# Designing an antibody against a bacterial alpha-D-phosphohexomutase domain

The surface covered here combines strands, a loop and the side of a helix, with hydrophobic side chains lying among charged ones. It belongs to a bacterial alpha-D-phosphohexomutase C-terminal domain-containing protein, and the binder is an antibody Fv. All structures and binding changes come from a computational model assessing predicted interfaces, and none is measured.

Target sequence: MTAKLGNPIYQRIDAPATPEQKDRLKKLSPDDVTATTLAGDAITAKLTKAPGNQAAIGGLKVTTAEGWFAARPSGTENVYKIYAESFKDEAHLQAIFTEAEAIVTSALG

Starting design: VH: QVQLVQSGAEVKKPGASVKVSCKASGYTFTNSTINWVRQAPGQGLEWMGLIKLSDGDTNYAQKLQGRVTMTTDTSTSTAYMELRSLRSDDTAVYYCARLDEDSDKEYWGQGTLVTVSS VL: DIQMTQSPSSLSASVGDRVTITCKASQNVFYSVGWYQQKPGKAPKRLIYSAFILDSGVPSRFSGSGSGTEFTLTISNLQPEDFATYYCQQYFLNSRTFGQGTKLEIK

Predicted starting complex, target first:
Amino acid sequence: MTAKLGNPIYQRIDAPATPEQKDRLKKLSPDDVTATTLAGDAITAKLTKAPGNQAAIGGLKVTTAEGWFAARPSGTENVYKIYAESFKDEAHLQAIFTEAEAIVTSALG
Amino acid sequence: QVQLVQSGAEVKKPGASVKVSCKASGYTFTNSTINWVRQAPGQGLEWMGLIKLSDGDTNYAQKLQGRVTMTTDTSTSTAYMELRSLRSDDTAVYYCARLDEDSDKEYWGQGTLVTVSS
Amino acid sequence: DIQMTQSPSSLSASVGDRVTITCKASQNVFYSVGWYQQKPGKAPKRLIYSAFILDSGVPSRFSGSGSGTEFTLTISNLQPEDFATYYCQQYFLNSRTFGQGTKLEIK
Repeated sequence: MTAKLGNPIYQRIDAPATPEQKDRLKKLSPDDVTATTLAGDAITAKLTKAPGNQAAIGGLKVTTAEGWFAARPSGTENVYKIYAESFKDEAHLQAIFTEAEAIVTSALG
Repeated sequence: QVQLVQSGAEVKKPGASVKVSCKASGYTFTNSTINWVRQAPGQGLEWMGLIKLSDGDTNYAQKLQGRVTMTTDTSTSTAYMELRSLRSDDTAVYYCARLDEDSDKEYWGQGTLVTVSS
Repeated sequence: DIQMTQSPSSLSASVGDRVTITCKASQNVFYSVGWYQQKPGKAPKRLIYSAFILDSGVPSRFSGSGSGTEFTLTISNLQPEDFATYYCQQYFLNSRTFGQGTKLEIK
């Protein structure tokens, strides 16, 4: 079973990434993520492996009680993809995308 | 190779409905979004709405809310767009466009002319 | 609904020229912008997605840039086959909006 986000109805954006940044993204640890909040909510988990089977996600997932994002490198293009969901509203979802890009950029260092 | 083939041209009277089909030939993509786009004569492109193949979820342009229905039939790899209560300003070429979310490849149908006249 | 304001509405240029077309979004759409080319009687063809990624088979003289609310399509070394109408499109979330279009004509 892939570590994909499942149903393709998740919202998604692309962001630029060099091959080096993509490789770094694949190899992140939770400790590389220093943020404690996401879009105004406390972070509840920072994941690089699936909780059930410890399989590598191939990226980073960050969760709160009110939403989440996942960032994964593209296999073919110089981009990474950010997937996100908000359980609040569109403004909160936009804040998640903005902060996700910042968090990933910071973690890629 | 994916091709999108749309149903033929239609002539309708005001107040009628039209249902345009868009059939994918070749391999069926499971993670795809179908967009419907129309273009009135001499005008720009107007997005009408989308439907996600995976679960049938739709989102329609606010201007068309209440007059349009988009559906799919996965067994025949066909998407449908029905526009009701036609008016003369609905005269346009109607396009379907399929985005494969996994490959980011986009395919367009050939267009369907719908003419609405008394 | 997110508005896309495209400029200019028309443009005359010569083969070999460099031309620039811009779009402004009414709110942040991140990188979720595509650029389309349409020739008379034909379906539109996407040239660029994610603001800067060229579609397969698109010549490298086409390039896109921008993020957030301002986006640019640049065509360098203009060729005869490039005379067409160009549209930007935002596709942030589950909505789409085309710009008004730019007709690029041979001088």

Numbering is sequential along each chain. H: and L: mark the antibody's heavy and light chains, and unprefixed residues belong to the target. Each round edits the working design, the best so far, and is compared with it.

## Round 1

How would you characterise the effect of H:D55E/L:F52D on binding?

Prediction: Unfavourable; binding suffers.

L:Phe52, in CDR-L2, rests against Pro16 and Val79, while aspartate finds no lasting partner there. In CDR-H2, H:Glu55 merely grazes Tyr10, where H:Asp55 had no steady contact. Uncovering the hydrophobic patch is the likelier cost, though the edits are not separated.

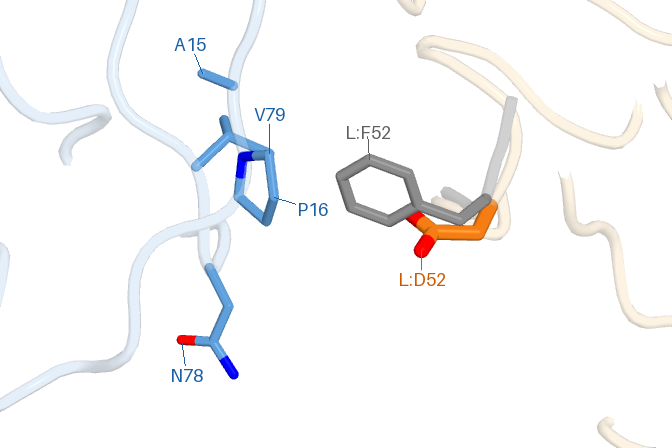
L:F52D near Pro16 and Val79, with the old side chain gray, the new one orange and target residues blue. The close-ups each come from a single predicted structure, whose polar contacts are dashed; some don't hold up in repeat predictions, and the text doesn't count them.

## Round 2

Claim: L:F30E/L:F52N/L:F92M makes a better binder. Agree or disagree?

Prediction: Disagree; it binds far worse.

L:Phe30 in CDR-L1 covers Ile13, Phe97 and Thr98, and L:Phe92 in CDR-L3 covers Ile13, Gln94 and Phe97. With these rings and L:Phe52 replaced, the model cannot place the antibody reliably. Losing so much aromatic surface at once plausibly undoes the fit.

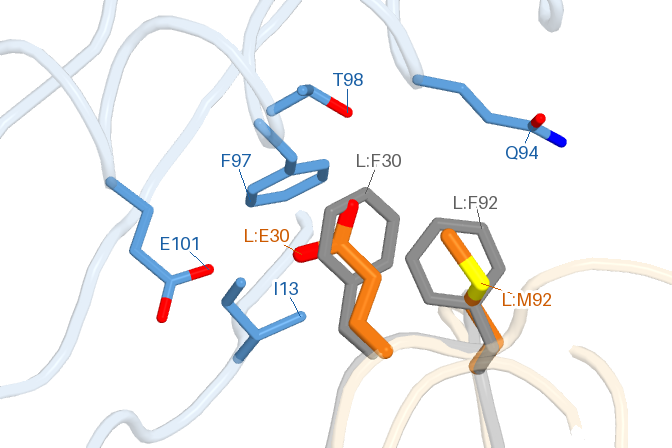
L:F30E and L:F92M, laid onto the earlier design's pose, near Ile13, Gln94 and Phe97.

## Round 3

Does H:D55I/L:F30P leave the target bound more firmly?

Prediction: No, about as firmly.

L:Pro30 keeps Ile13 but gives up the phenylalanine's contacts with Phe97 and Thr98, and L:Ile53 leaves Glu77. Neither residue at H:55 holds the target. The contacts do not explain why these losses are tolerated. A tie leaves the working design unchanged.

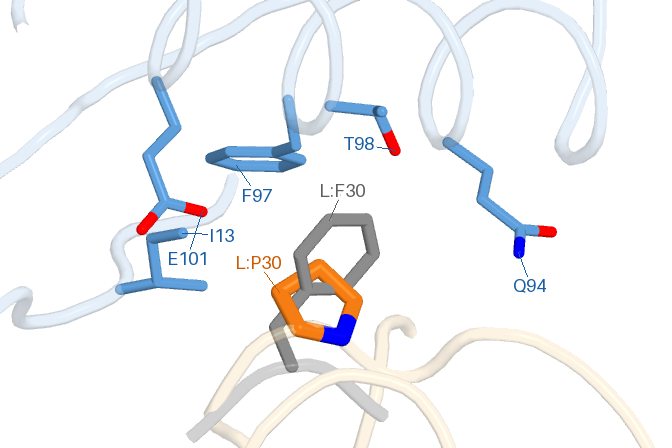
L:F30P near Ile13, Phe97 and Thr98.

## Round 4

What does H:D104N do to binding?

Prediction: Neutral; binding is essentially unaltered.

H:Asp104, in CDR-H3, forms salt bridges with Arg12 and Lys81, which uncharged asparagine loses. Meanwhile Glu77 trades its contact with L:Ile53 for a hydrogen bond from L:Tyr49. That may compensate, or the bridges may be worth little, as is common when water competes for the charges.

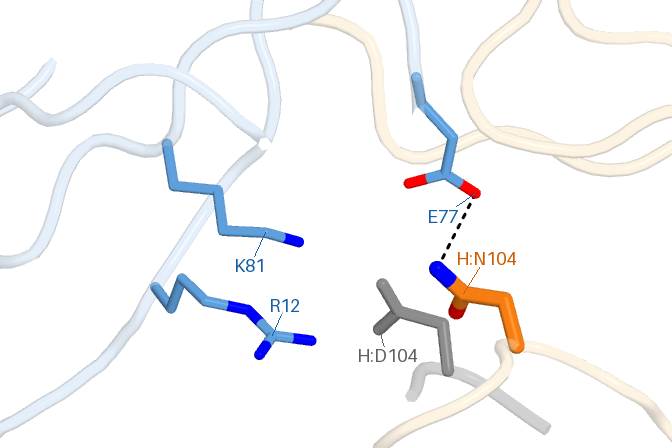
H:D104N near Arg12, Glu77 and Lys81.

## Round 5

Claim: L:F30Y/L:Y49H improves on the working design. Agree or disagree?

Prediction: Disagree; it binds much worse.

No dependable pose emerges, so there are no new contacts to read. Tyrosine adds a hydroxyl to the ring lying against Ile13, Phe97 and Thr98, where it might fit poorly. But the framework residue L:Tyr49, which skims Asp14 and Glu77, changes too, and either edit could be responsible.

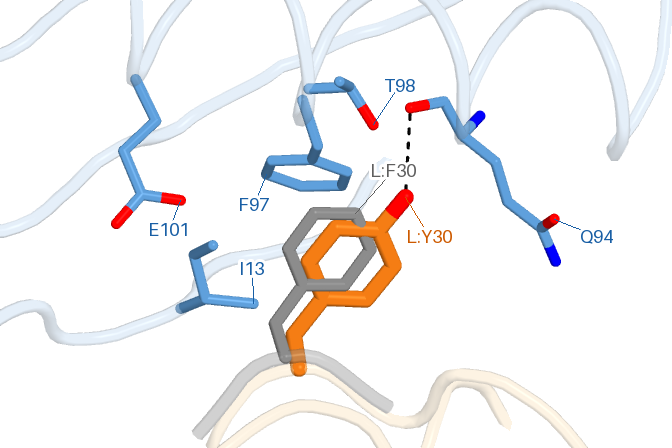
L:F30Y near Ile13, Phe97 and Thr98.

## Round 6

Is the target held more firmly after L:I53T/L:L93N?

Prediction: No, less firmly.

In CDR-L2, L:Thr53 retains the isoleucine's contact with Glu77 but loses Val79. In CDR-L3, L:Leu93 lies against Gln11, Glu90 and the target's own Leu93; asparagine loses that leucine, while hydrogen-bonding to Glu90 and, through backbone, to Gln11. The new bonds apparently do not repay the lost hydrophobic contact.

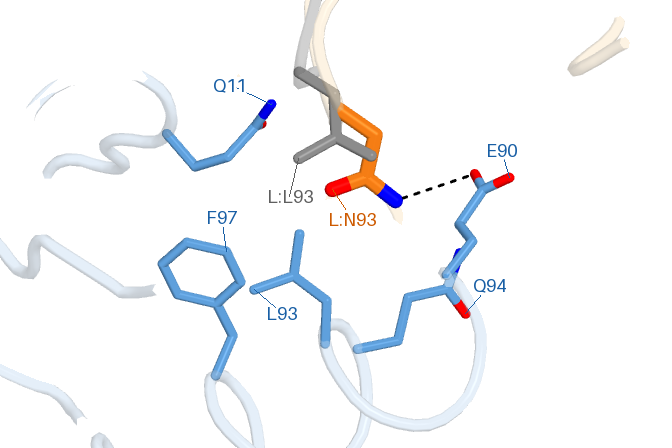
L:L93N near Gln11, Glu90 and the target's Leu93.

## Round 7

How does binding respond to H:K52Y/L:N94Y?

Prediction: Neutral; it stays about the same.

H:Lys52 only brushes Pro8, and L:Asn94 only brushes Gln11. Neither tyrosine settles against the target. These positions in CDR-H2 and CDR-L3 seem too peripheral for a larger ring to help.

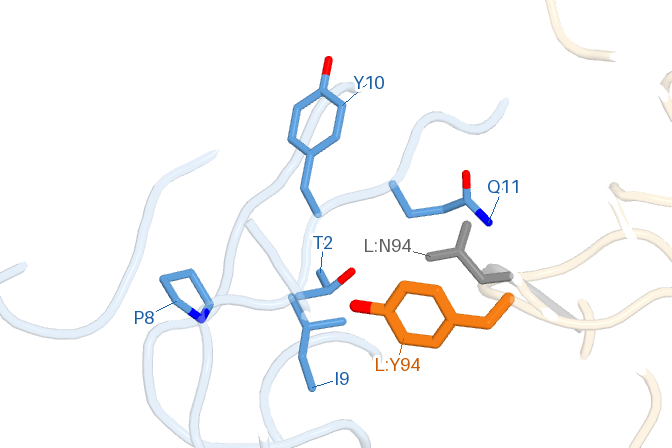
L:N94Y near Pro8, Tyr10 and Gln11.

## Round 8

Claim: H:S54K/H:S103T/L:I53L binds better than the working design. Agree or disagree?

Prediction: Disagree; it is about equal.

The heavy-chain positions make no lasting contact before or after. L:Leu53 keeps Val79 but lets go of Glu77, and H:Glu101 loses its backbone hydrogen bond to Arg12. Leucine preserves isoleucine's size and hydrophobicity, which may be why it is tolerated.

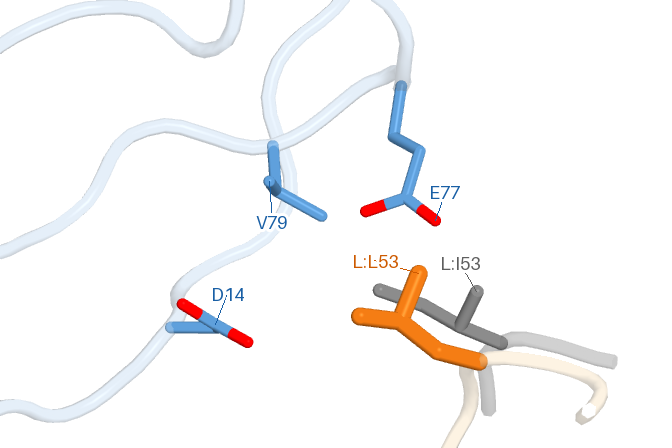
L:I53L near Glu77 and Val79.

## Round 9

Does L:S50N give a firmer hold on the target?

Prediction: Yes, a firmer one.

L:Ser50, in CDR-L2, touches and hydrogen-bonds to Asp14. The longer asparagine bonds to that residue's backbone, a relatively fixed partner that plausibly suits its amide well. L:Tyr31 also settles against Glu101. The gain comes despite losing the H:Asp104 bridge to Lys81, the H:Glu101 backbone bond to Arg12 and the L:Ile53 contact with Val79. L:S50N joins the working design.

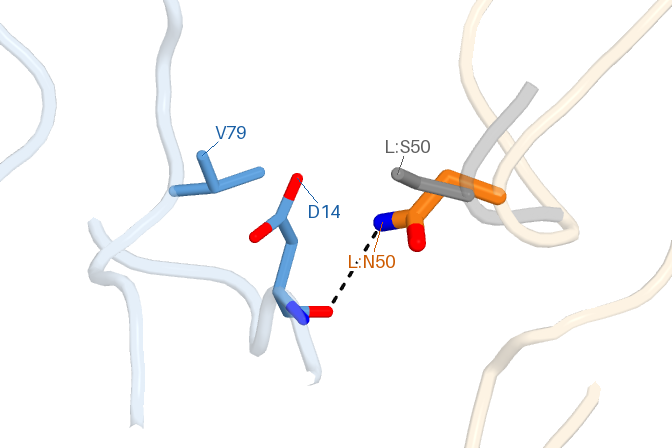
L:S50N near Asp14 and Val79.

## Round 10

How would you describe the effect of L:Y31E?

Prediction: Strongly unfavourable; binding suffers greatly.

L:Tyr31, in CDR-L1, lies along Ala15, Pro16 and Glu101 and hydrogen-bonds to Glu101. Glutamate keeps only the Pro16 contact and brings a negative charge close to Glu101. This lone edit probably costs twice, through lost packing and through repulsion.

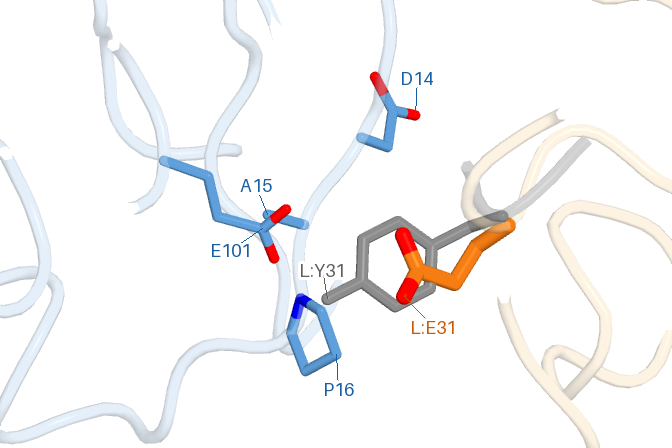
L:Y31E near Ala15, Pro16 and Glu101.

## Round 11

Claim: L:Y31R/L:F92L/L:L93A is the better binder. Agree or disagree?

Prediction: Disagree; it binds far worse.

L:Arg31 looks well matched: it keeps Ala15 and Pro16, forms a salt bridge with Glu101 and bonds to the Asp14 backbone, although L:Asn50 loses its own bond there. However, L:Leu92 touches only Gln11, abandoning Ile13, Gln94 and Phe97, and L:Ala93 keeps Gln11 but loses Glu90. The smaller CDR-L3 side chains are a likely cause, though arginine is not tested alone.

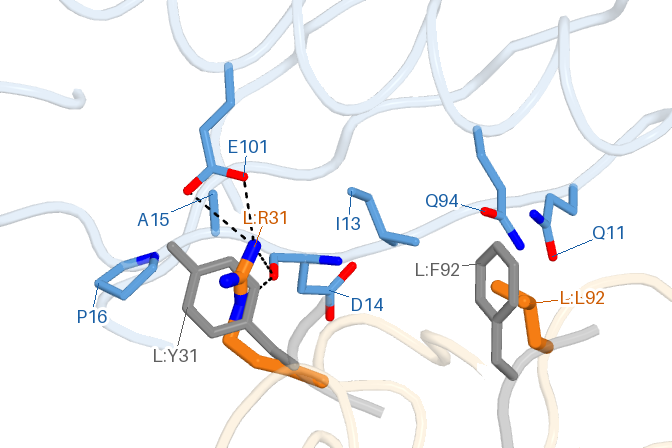
L:Y31R and L:F92L near Gln11, Ile13, Pro16 and Glu101.

## Round 12

Is the target gripped more tightly with H:D104S/L:F30I?

Prediction: No, less tightly.

H:Asp104 has no steady partner in this working design, and neither does serine. L:Ile30 keeps Ile13 and Phe97 but misses Gln94 and Thr98, which phenylalanine reaches. L:Asn28 picks up hydrogen bonds to those residues, apparently without making up the difference. Suspicion falls mainly on L:F30I.

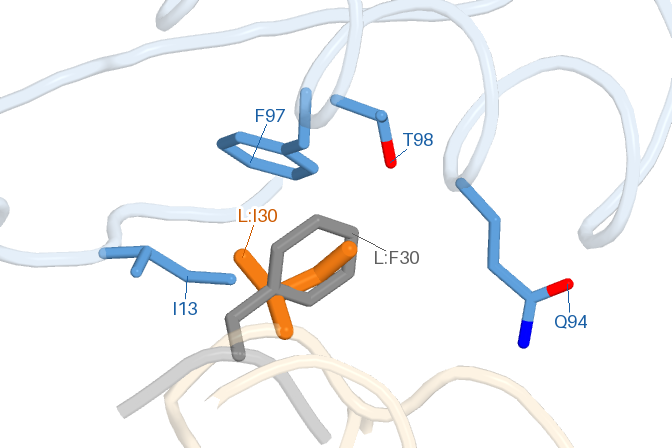
L:F30I near Ile13, Gln94, Phe97 and Thr98.

## Round 13

What effect does L:Y49R/L:R96Y have on binding?

Prediction: Favourable; binding improves.

L:Tyr49 hardly reaches Glu77, whereas arginine, long and positively charged, forms a salt bridge with this loop residue. L:96, in CDR-L3, has no steady contact as either arginine or tyrosine. The bridge is the natural explanation, though an indirect contribution from L:Tyr96 remains possible. Both edits are carried forward.

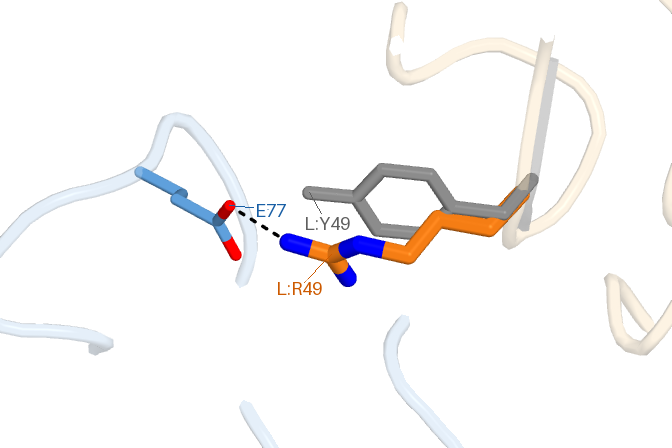
L:Y49R near Glu77.

## Round 14

Claim: L:F30I alone strengthens the current working design. Agree or disagree?

Prediction: Disagree; it binds worse.

Isoleucine again holds Ile13 and Phe97 without reaching Thr98. L:Asn28 gains a backbone bond to Gln94, and L:Arg49 gains a bridge to Asp14 while nearing the like-charged Arg12. This time the loss traces to L:F30I itself. Since proline is tolerated in round 3, lost contact cannot be the whole explanation; side-chain and loop shape may matter too.

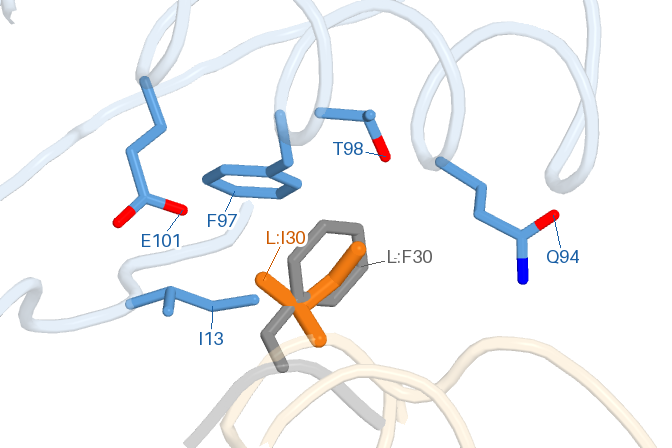
L:F30I near Ile13, Phe97 and Thr98.

## Round 15

Does L:S32N/L:I53L/L:S95P leave the target bound more firmly?

Prediction: Yes, more firmly.

L:Ser32, in CDR-L1, only skims Ile13, while asparagine reaches the Arg12 backbone with a hydrogen bond. L:53 stays in faint contact with Glu77 and Val79, and L:95 stays off the target, though proline could stiffen CDR-L3. L:Gln27 and L:Asn28 gain hydrogen bonds to Gln94, while H:Asp104 comes near the like-charged Glu77. The new bonds may explain the gain, but no edit can take sole credit. All three enter the working design.

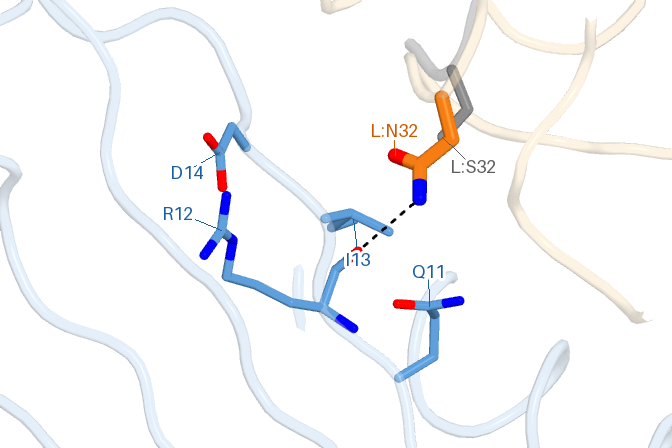
L:S32N near Arg12 and Ile13.

## Round 16

How would you characterise the effect of L:N28T/L:F30Q?

Prediction: Unfavourable; binding weakens.

L:Thr28 preserves the backbone hydrogen bond to Gln94. L:Gln30 still meets Ile13 and Phe97 but loses Gln94 and Thr98, and L:Gln27 drops its bond to Gln94. A flexible polar side chain seems a poor substitute for the ring on this hydrophobic patch, though threonine may share the cost.

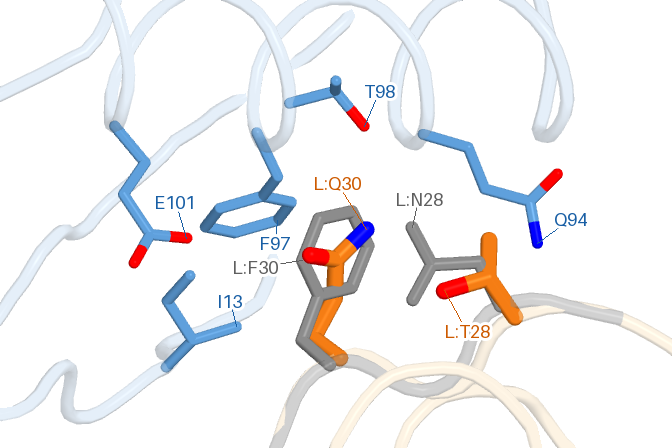
L:F30Q and L:N28T near Ile13, Gln94, Phe97 and Thr98.

## Round 17

Claim: L:L53F yields a stronger binder. Agree or disagree?

Prediction: Disagree; the two are about equal.

Phenylalanine sits against Glu77 and Val79, which leucine only grazes, but L:Phe30 slips away from Gln94. The changes may cancel, or extra contact at this position may count for little.

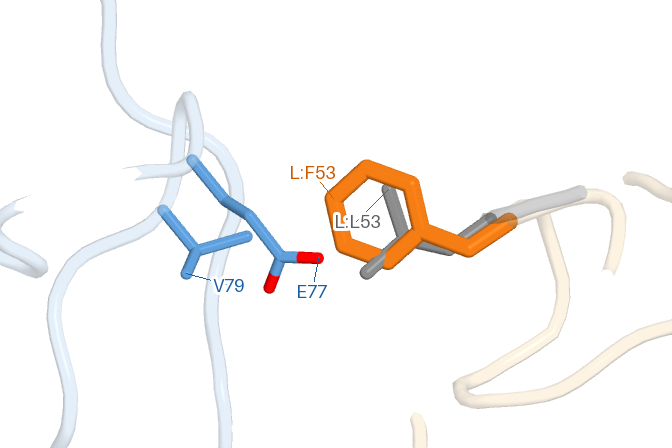
L:L53F near Glu77 and Val79.

## Round 18

Is the target held more securely with L:F52L/L:L93S?

Prediction: No, far less securely.

L:Leu52 loses Val79 and scarcely meets Pro16, both of which phenylalanine covers. L:Ser93 replaces leucine's packing against Glu90 with a hydrogen bond, and the antibody shifts on the target. Shrinking both hydrophobic side chains plausibly loosens its seating, though their shares cannot be separated.

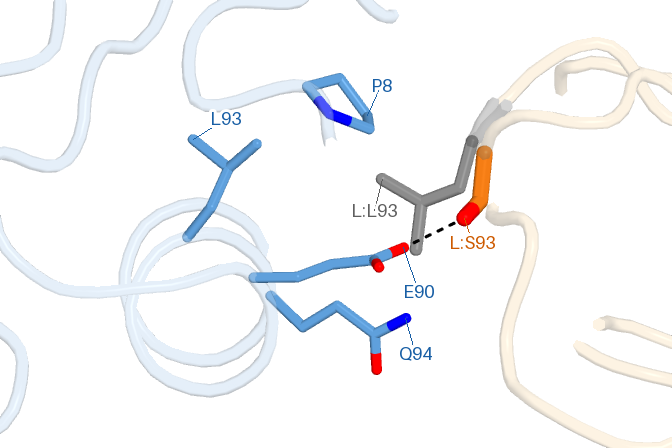
L:L93S near Glu90 and the target's Leu93.

## What this target wants from a binder

The best design overall comes from round 15 and carries L:S32N/L:Y49R/L:S50N/L:I53L/L:S95P/L:R96Y. It is predicted to bind far better than the starting design, with a confidently modelled interface.

Final design: VH: QVQLVQSGAEVKKPGASVKVSCKASGYTFTNSTINWVRQAPGQGLEWMGLIKLSDGDTNYAQKLQGRVTMTTDTSTSTAYMELRSLRSDDTAVYYCARLDEDSDKEYWGQGTLVTVSS VL: DIQMTQSPSSLSASVGDRVTITCKASQNVFYNVGWYQQKPGKAPKRLIRNAFLLDSGVPSRFSGSGSGTEFTLTISNLQPEDFATYYCQQYFLNPYTFGQGTKLEIK

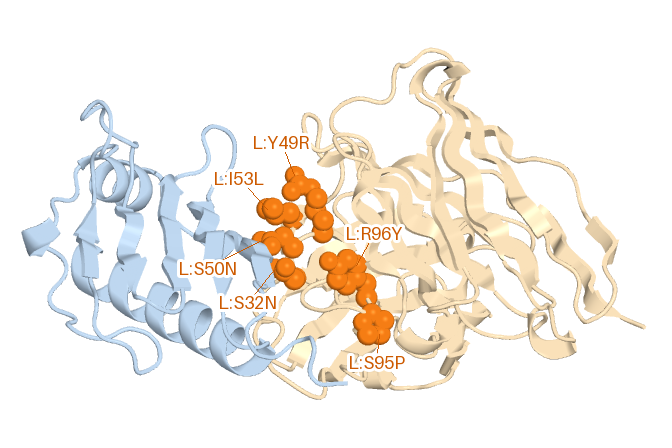
The final complex, with the target pale blue, the binder pale orange and side chains that differ from the start as orange spheres.

The predictions favour an interface carried by light-chain aromatics. L:Phe30 and L:Phe92 cover the patch around Ile13 and Phe97, L:Phe52 covers Pro16 and Val79, and L:Tyr31 lies along Ala15 and Pro16 while bonding to Glu101. Leucine is favoured at L:93, beside Glu90. Edits made alone support the preferences at L:30 and L:31; the others rest on combinations.

Around these, the predictions favour polar side chains with definite partners: asparagine at L:50 for the Asp14 backbone and, with less certain credit, asparagine at L:32 for the Arg12 backbone and arginine at L:49 for Glu77. L:53 accepts isoleucine, leucine or phenylalanine, and the heavy-chain positions tried appear to matter little.

The changes to avoid, by these predictions, are a negative charge at L:31 beside the target's Glu101, smaller or more polar residues at L:52, L:92 and L:93, and most replacements of L:Phe30, where only the proline variant holds level. In these models, a new hydrogen bond or salt bridge is most promising when the hydrophobic contacts around it stay intact.